Interviewer: What is the target, and where is the site?

Designer: It is a DUF4265 domain-containing protein from Acinetobacter. The site is a set of largely hydrophobic strands bordered by loops rich in acidic residues.

Interviewer: The target sequence is: MNTSHSVVIKNDVDQEDMKLLTSFIFDTPESDILIFNIYDDVNLDENLLFCMVSLLKGDVFCELFFTNTPNTSPDIFLSKLKKWTLDNEIIFYVSDFNSECDDGCFHRIENGNVTREYLSMDGDDNCFFN

The starting binder, a nanobody, is: EVKLVESGGGLVQPGGSLRLSCAASGFRVGNLRMGWYRQTPGKQRDLVADISGLDNTNYGDSVKGRFTISRDNTKNTVYLQMNSLKPEDTAVYYCAALHLYLLNRYYWGQGTQVTVSS

What is the evidence?

Designer: All structures and effects on binding here are computed, not measured. Numbering runs sequentially along each chain, without an antibody scheme.

Interviewer: In the binder's CDR1, Phe27 rests on target Ile38 and Gly30 grazes target Leu44. Does tryptophan in place of Phe27, with proline in place of Gly30, reduce affinity?

Designer: Yes, predicted affinity falls, so the starting design remains the baseline. No reliable pose emerges to show why.

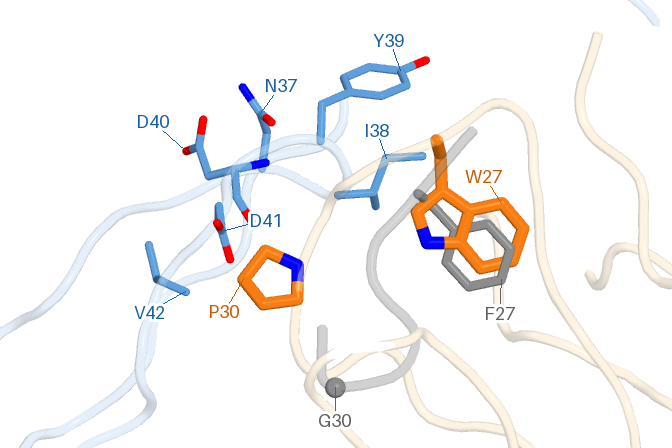
Tryptophan in place of Phe27 and proline in place of Gly30, overlaid on the earlier pose near target Ile38, with old side chains gray, new ones orange and target residues blue. Throughout, dashed lines are the polar contacts of just the one model drawn; the discussion ignores those that don't recur across predictions.

Interviewer: In CDR3, Leu100 contacts target Leu56, Glu63 and Met121. Leu102 touches target residues including Val8 and Phe106, and its backbone hydrogen-bonds to Glu63. Does proline in place of each gain or lose affinity?

Designer: It is predicted to lose affinity, and the pose is uncertain. Proline has no backbone NH, so it may break the bond from position 102.

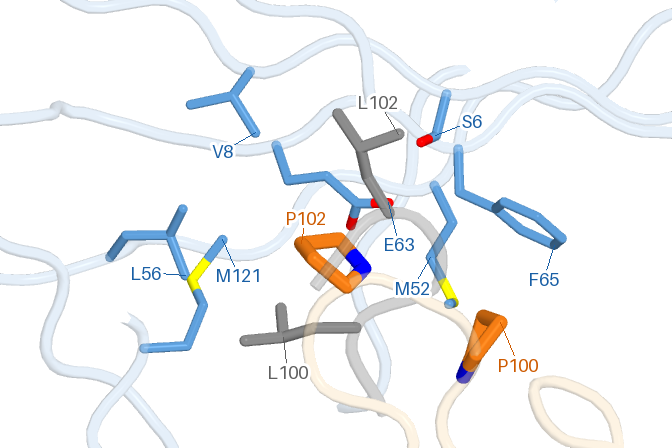
Proline in place of Leu100 and Leu102, near target Val8, Glu63 and Phe65.

Interviewer: Would binding be better or worse with valine in place of Gly30, beside target Leu44, and methionine in place of Leu100, against target Leu56 and Met121?

Designer: Worse, by prediction. Without a dependable pose, the contacts offer no explanation.

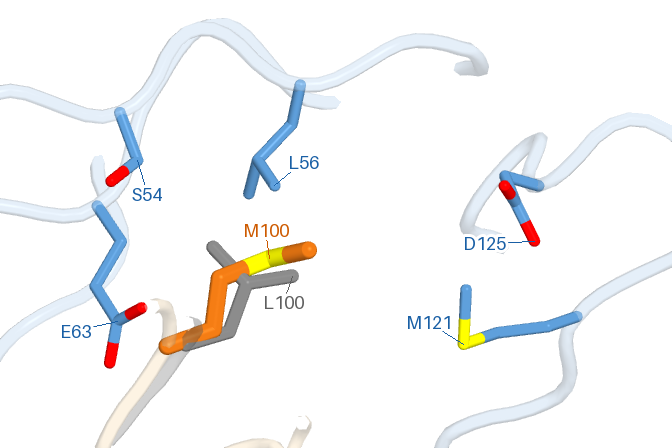
Methionine in place of Leu100, near target Leu56, Glu63 and Met121.

Interviewer: Leu54 in CDR2 sits against target Leu44, Glu46, Phe50 and Asn68. Is glutamine in its place expected to enhance or reduce affinity?

Designer: It is expected to reduce it. Glutamine only brushes target Phe50 and Thr67, probably because a polar amide suits this partly greasy patch poorly.

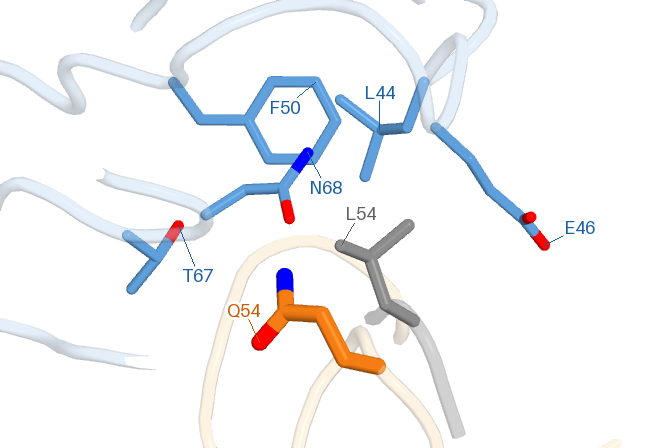
Glutamine in place of Leu54, near target Leu44, Phe50 and Thr67.

Interviewer: Tyr101 lies on target Phe65, its backbone hydrogen-bonded to Glu63. With glycine in its place, how well does the nanobody bind?

Designer: Better than before, the prediction says, and this becomes the baseline. Glycine makes little contact, but binder His99 gains a hydrogen bond to target Ser54, and Leu100 shifts from target Leu56 and Glu63 onto Phe65. Removing the ring may let the loop settle differently.

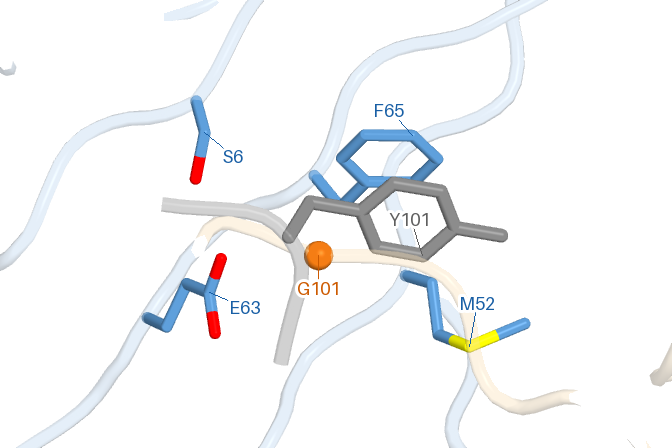
Glycine in place of Tyr101, near target Glu63 and Phe65.

Interviewer: Binder Arg33 has no lasting contact, and Leu100 now rests on target Phe65. Would leucine in place of Arg33 and proline in place of Leu100 leave binding unaffected?

Designer: No, predicted binding rises, and both join the baseline. Pro100 touches target Met52 and Phe65, binder Leu103 reaches target Asp125, and Leu33 stays unengaged. Proline may brace the loop, though neither mutation is tested alone. This hints that position 102 hurt the double-proline variant, although that one also lacked Gly101.

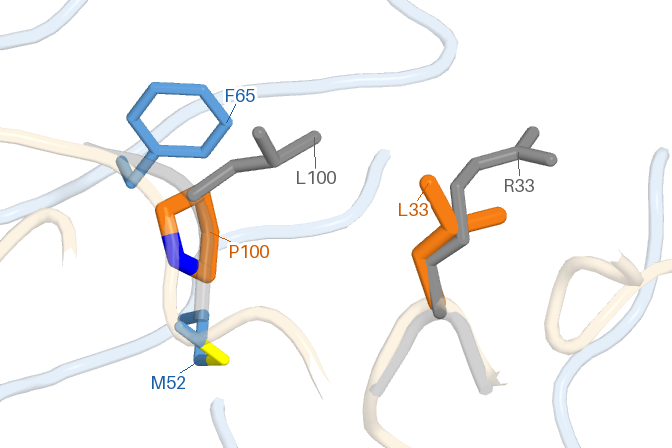
Proline in place of Leu100 and leucine in place of Arg33, with target Met52 and Phe65.

Interviewer: His99 contacts target Ile38 and hydrogen-bonds to Ser54, while Gly101 skims target Glu63 and Phe65. Does phenylalanine in place of His99, with proline in place of Gly101, reduce affinity?

Designer: Yes, computed affinity drops sharply. Phe99 keeps target Ile38 but loses the hydrogen bond, Pro101 meets target Ser6 and Phe65, and Leu103 leaves target Asp125. Consecutive prolines may overconstrain the loop, or phenylalanine may fit badly.

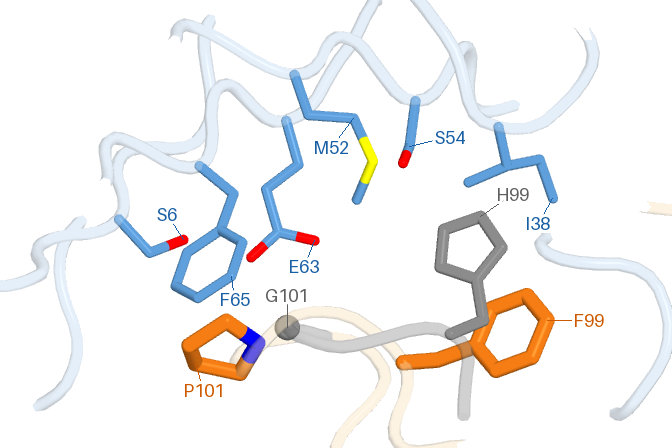
Phenylalanine in place of His99 and proline in place of Gly101, near target Ile38, Ser54 and Phe65.

Interviewer: Leu54 now touches target Leu44, Asp45, Glu46 and Phe50. Tell me whether phenylalanine in its place gains or loses affinity.

Designer: It loses predicted affinity. Of those partners, only Phe50 remains. Since glutamine also falls short, leucine's shape probably matters alongside its hydrophobicity.

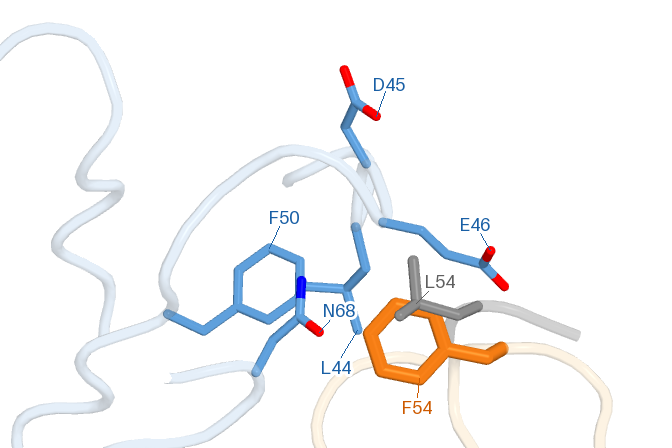
Phenylalanine in place of Leu54, near target Leu44, Glu46 and Phe50.

Interviewer: Binder Leu98 makes no stable contact, while His99 engages target Ile38 and Ser54. Would binding be better or worse with tyrosine in place of Leu98 and leucine in place of His99?

Designer: Better, as modelled, and both enter the baseline. The contacts don't explain it: Tyr98 has no consistent partner, and Leu99 only grazes target Ile38, Met52 and Ser54. The histidine's hydrogen bond appears dispensable.

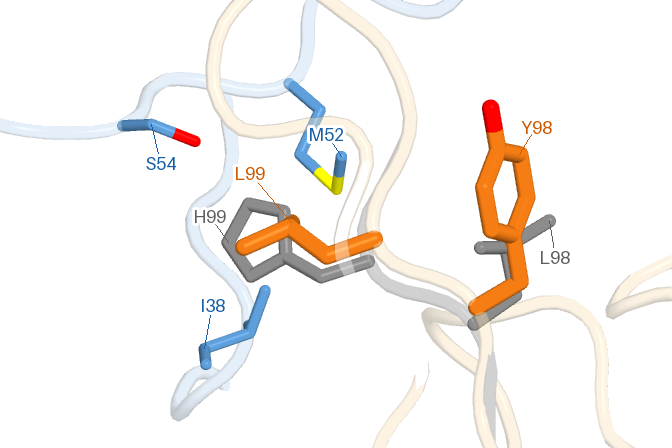
Tyrosine in place of Leu98 and leucine in place of His99, with target Ile38, Met52 and Ser54.

Interviewer: Pro100 lies against target Met52 and Phe65, and Leu103 against target Leu56, Met121 and Asp125. Should tyrosine in place of Pro100, with methionine in place of Leu103, enhance or reduce affinity?

Designer: A large reduction is expected. Tyr100 retains only target Phe65, and Met103 only target Met121. The longer side chains seem to fit less snugly, though their effects can't be separated.

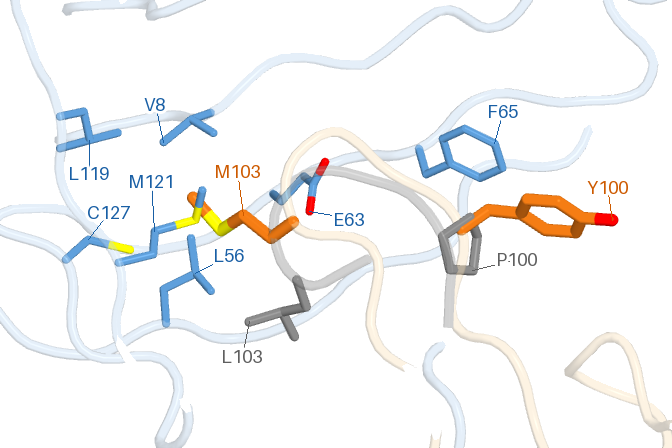
Tyrosine in place of Pro100 and methionine in place of Leu103, near target Leu56, Phe65 and Met121.

Interviewer: Tyr98 and Leu99 hardly engage the target. With asparagine in place of each, how well does the nanobody bind?

Designer: Far less well, by prediction, although the contacts look the same. Perhaps a hydrophobic side chain at one or both positions supports the shape of CDR3.

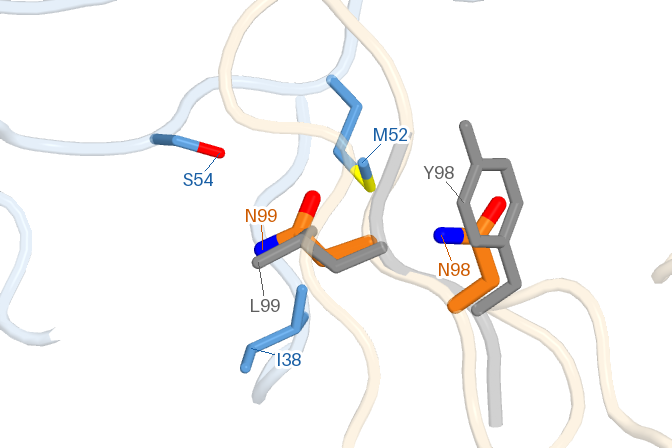
Asparagine in place of Tyr98 and Leu99, with target Ile38, Met52 and Ser54.

Interviewer: Arg28 shares a backbone hydrogen bond with target Ile38 and leans on Tyr39, while Leu103 spans target Leu56, Met121 and Asp125. Would histidine in place of Arg28 and threonine in place of Leu103 leave binding unaffected?

Designer: No, modelled binding drops. His28 keeps the bond but trades target Tyr39 for Asp40 and Asp41. Thr103 reaches only target Met121, plausibly because it is shorter. Either mutation could be responsible.

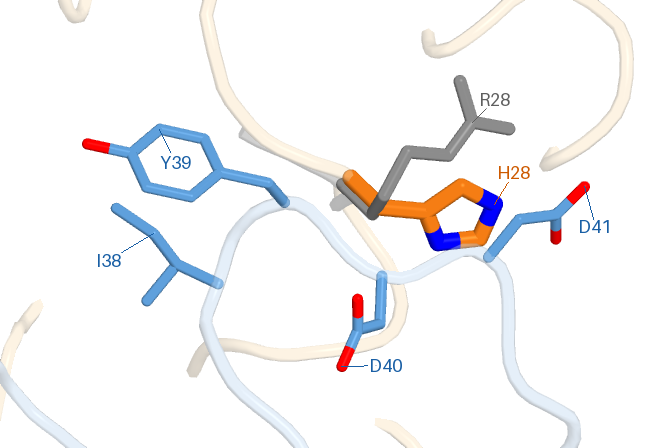
Histidine in place of Arg28, near target Ile38, Tyr39, Asp40 and Asp41.

Interviewer: Asn31 touches target Phe36 and Ile38 and hydrogen-bonds to the backbone of Asn37, Ile38 and Asp40, the loop binder Arg28 also holds. Does alanine in place of Arg28, with isoleucine in place of Asn31, reduce affinity?

Designer: Yes, that is the prediction. Ala28 makes only faint contact. Ile31 touches target Phe36, Ile38, Val42 and Leu44, but both positions lose their hydrogen bonds. Extra hydrophobic contact apparently doesn't compensate.

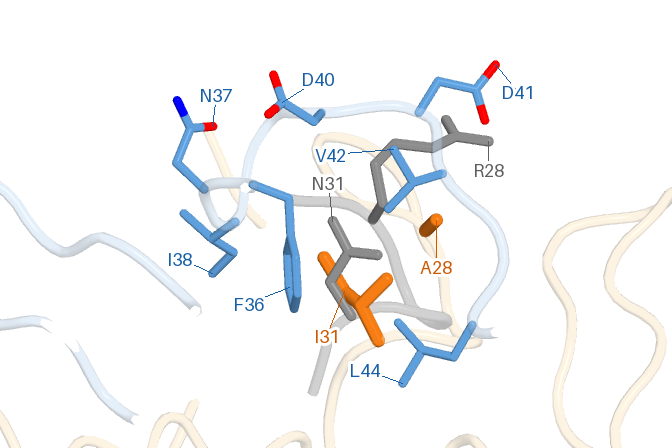
Alanine in place of Arg28 and isoleucine in place of Asn31, near target Phe36, Ile38 and Asp40.

Interviewer: Arg28 still holds target Ile38 and Tyr39, and Leu102 meets target Glu63, Phe106 and Met121. Does asparagine in place of Arg28, with methionine in place of Leu102, gain or lose affinity?

Designer: It loses computed affinity, though both backbone bonds survive. Asn28 adds hydrogen bonds to the backbone of target Tyr39 and Asp40, while Met102 exchanges target Met121 for Val8 and Cys127. Losing positive charge beside an acidic loop may matter, as may losing leucine's branched shape.

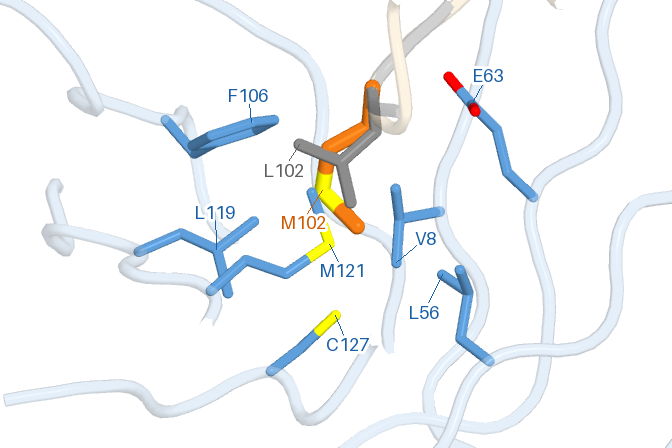
Methionine in place of Leu102, near target Val8, Phe106 and Cys127.

Interviewer: Leu32 nestles against target Ile38 and Met52. Would binding be better or worse with lysine in its place?

Designer: Much worse, by prediction, and no trustworthy pose emerges. Burying a charge against those hydrophobic side chains is probably costly.

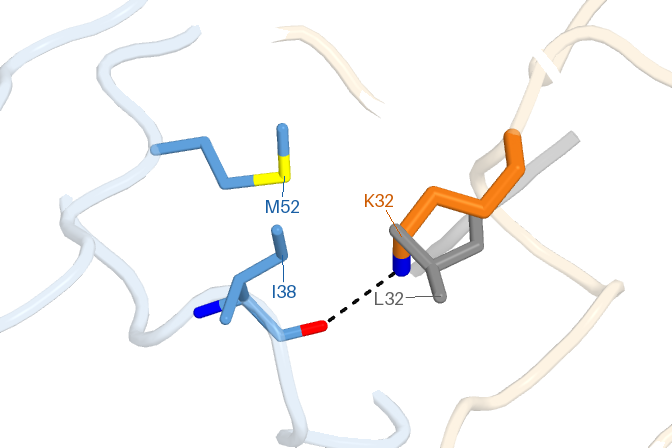
Lysine in place of Leu32, near target Ile38 and Met52.

Interviewer: Which design is best overall?

Designer: The baseline carrying Leu33, Tyr98, Leu99, Pro100 and Gly101. It is predicted to bind far better than the start, with a confidently modelled interface that includes a salt bridge from binder Arg105 to target Asp125.

Its sequence is: EVKLVESGGGLVQPGGSLRLSCAASGFRVGNLLMGWYRQTPGKQRDLVADISGLDNTNYGDSVKGRFTISRDNTKNTVYLQMNSLKPEDTAVYYCAAYLPGLLNRYYWGQGTQVTVSS

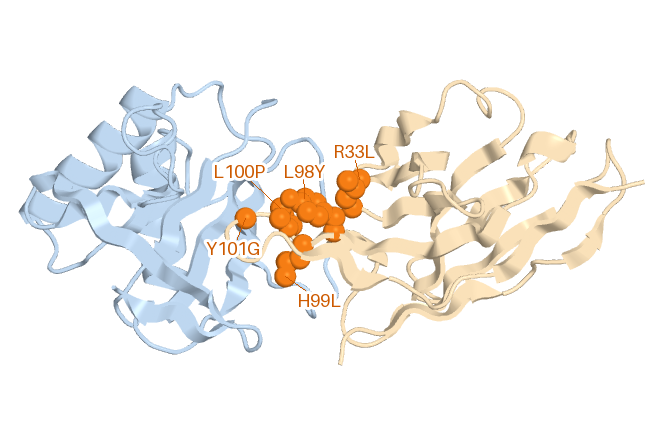
The whole final complex, target pale blue and binder pale orange, with side chains that differ from the start as orange spheres.

Interviewer: What does this target want from a binder?

Designer: The predictions favor a CDR1 that grips the loop around target Ile38, with Arg28 and Asn31 supplying hydrogen bonds and Phe27 and Leu32 supplying hydrophobic contact. In CDR2, they favor leucine at 54 against target Leu44 and Phe50.

In CDR3, they favor hydrophobic residues at 98 and 99, then a compact proline and glycine over target Met52 and Phe65. Leucines at 102 and 103 cover target Phe106, Met121 and Leu56, with the backbone at 102 free to bond to target Glu63 and a positive charge at 105 facing target Asp125.

They disfavor lysine at 32 and glutamine or phenylalanine at 54. On the weaker evidence of paired mutations, they also disfavor replacing Arg28 or Leu103, asparagines at 98 and 99, and proline at 101 or 102.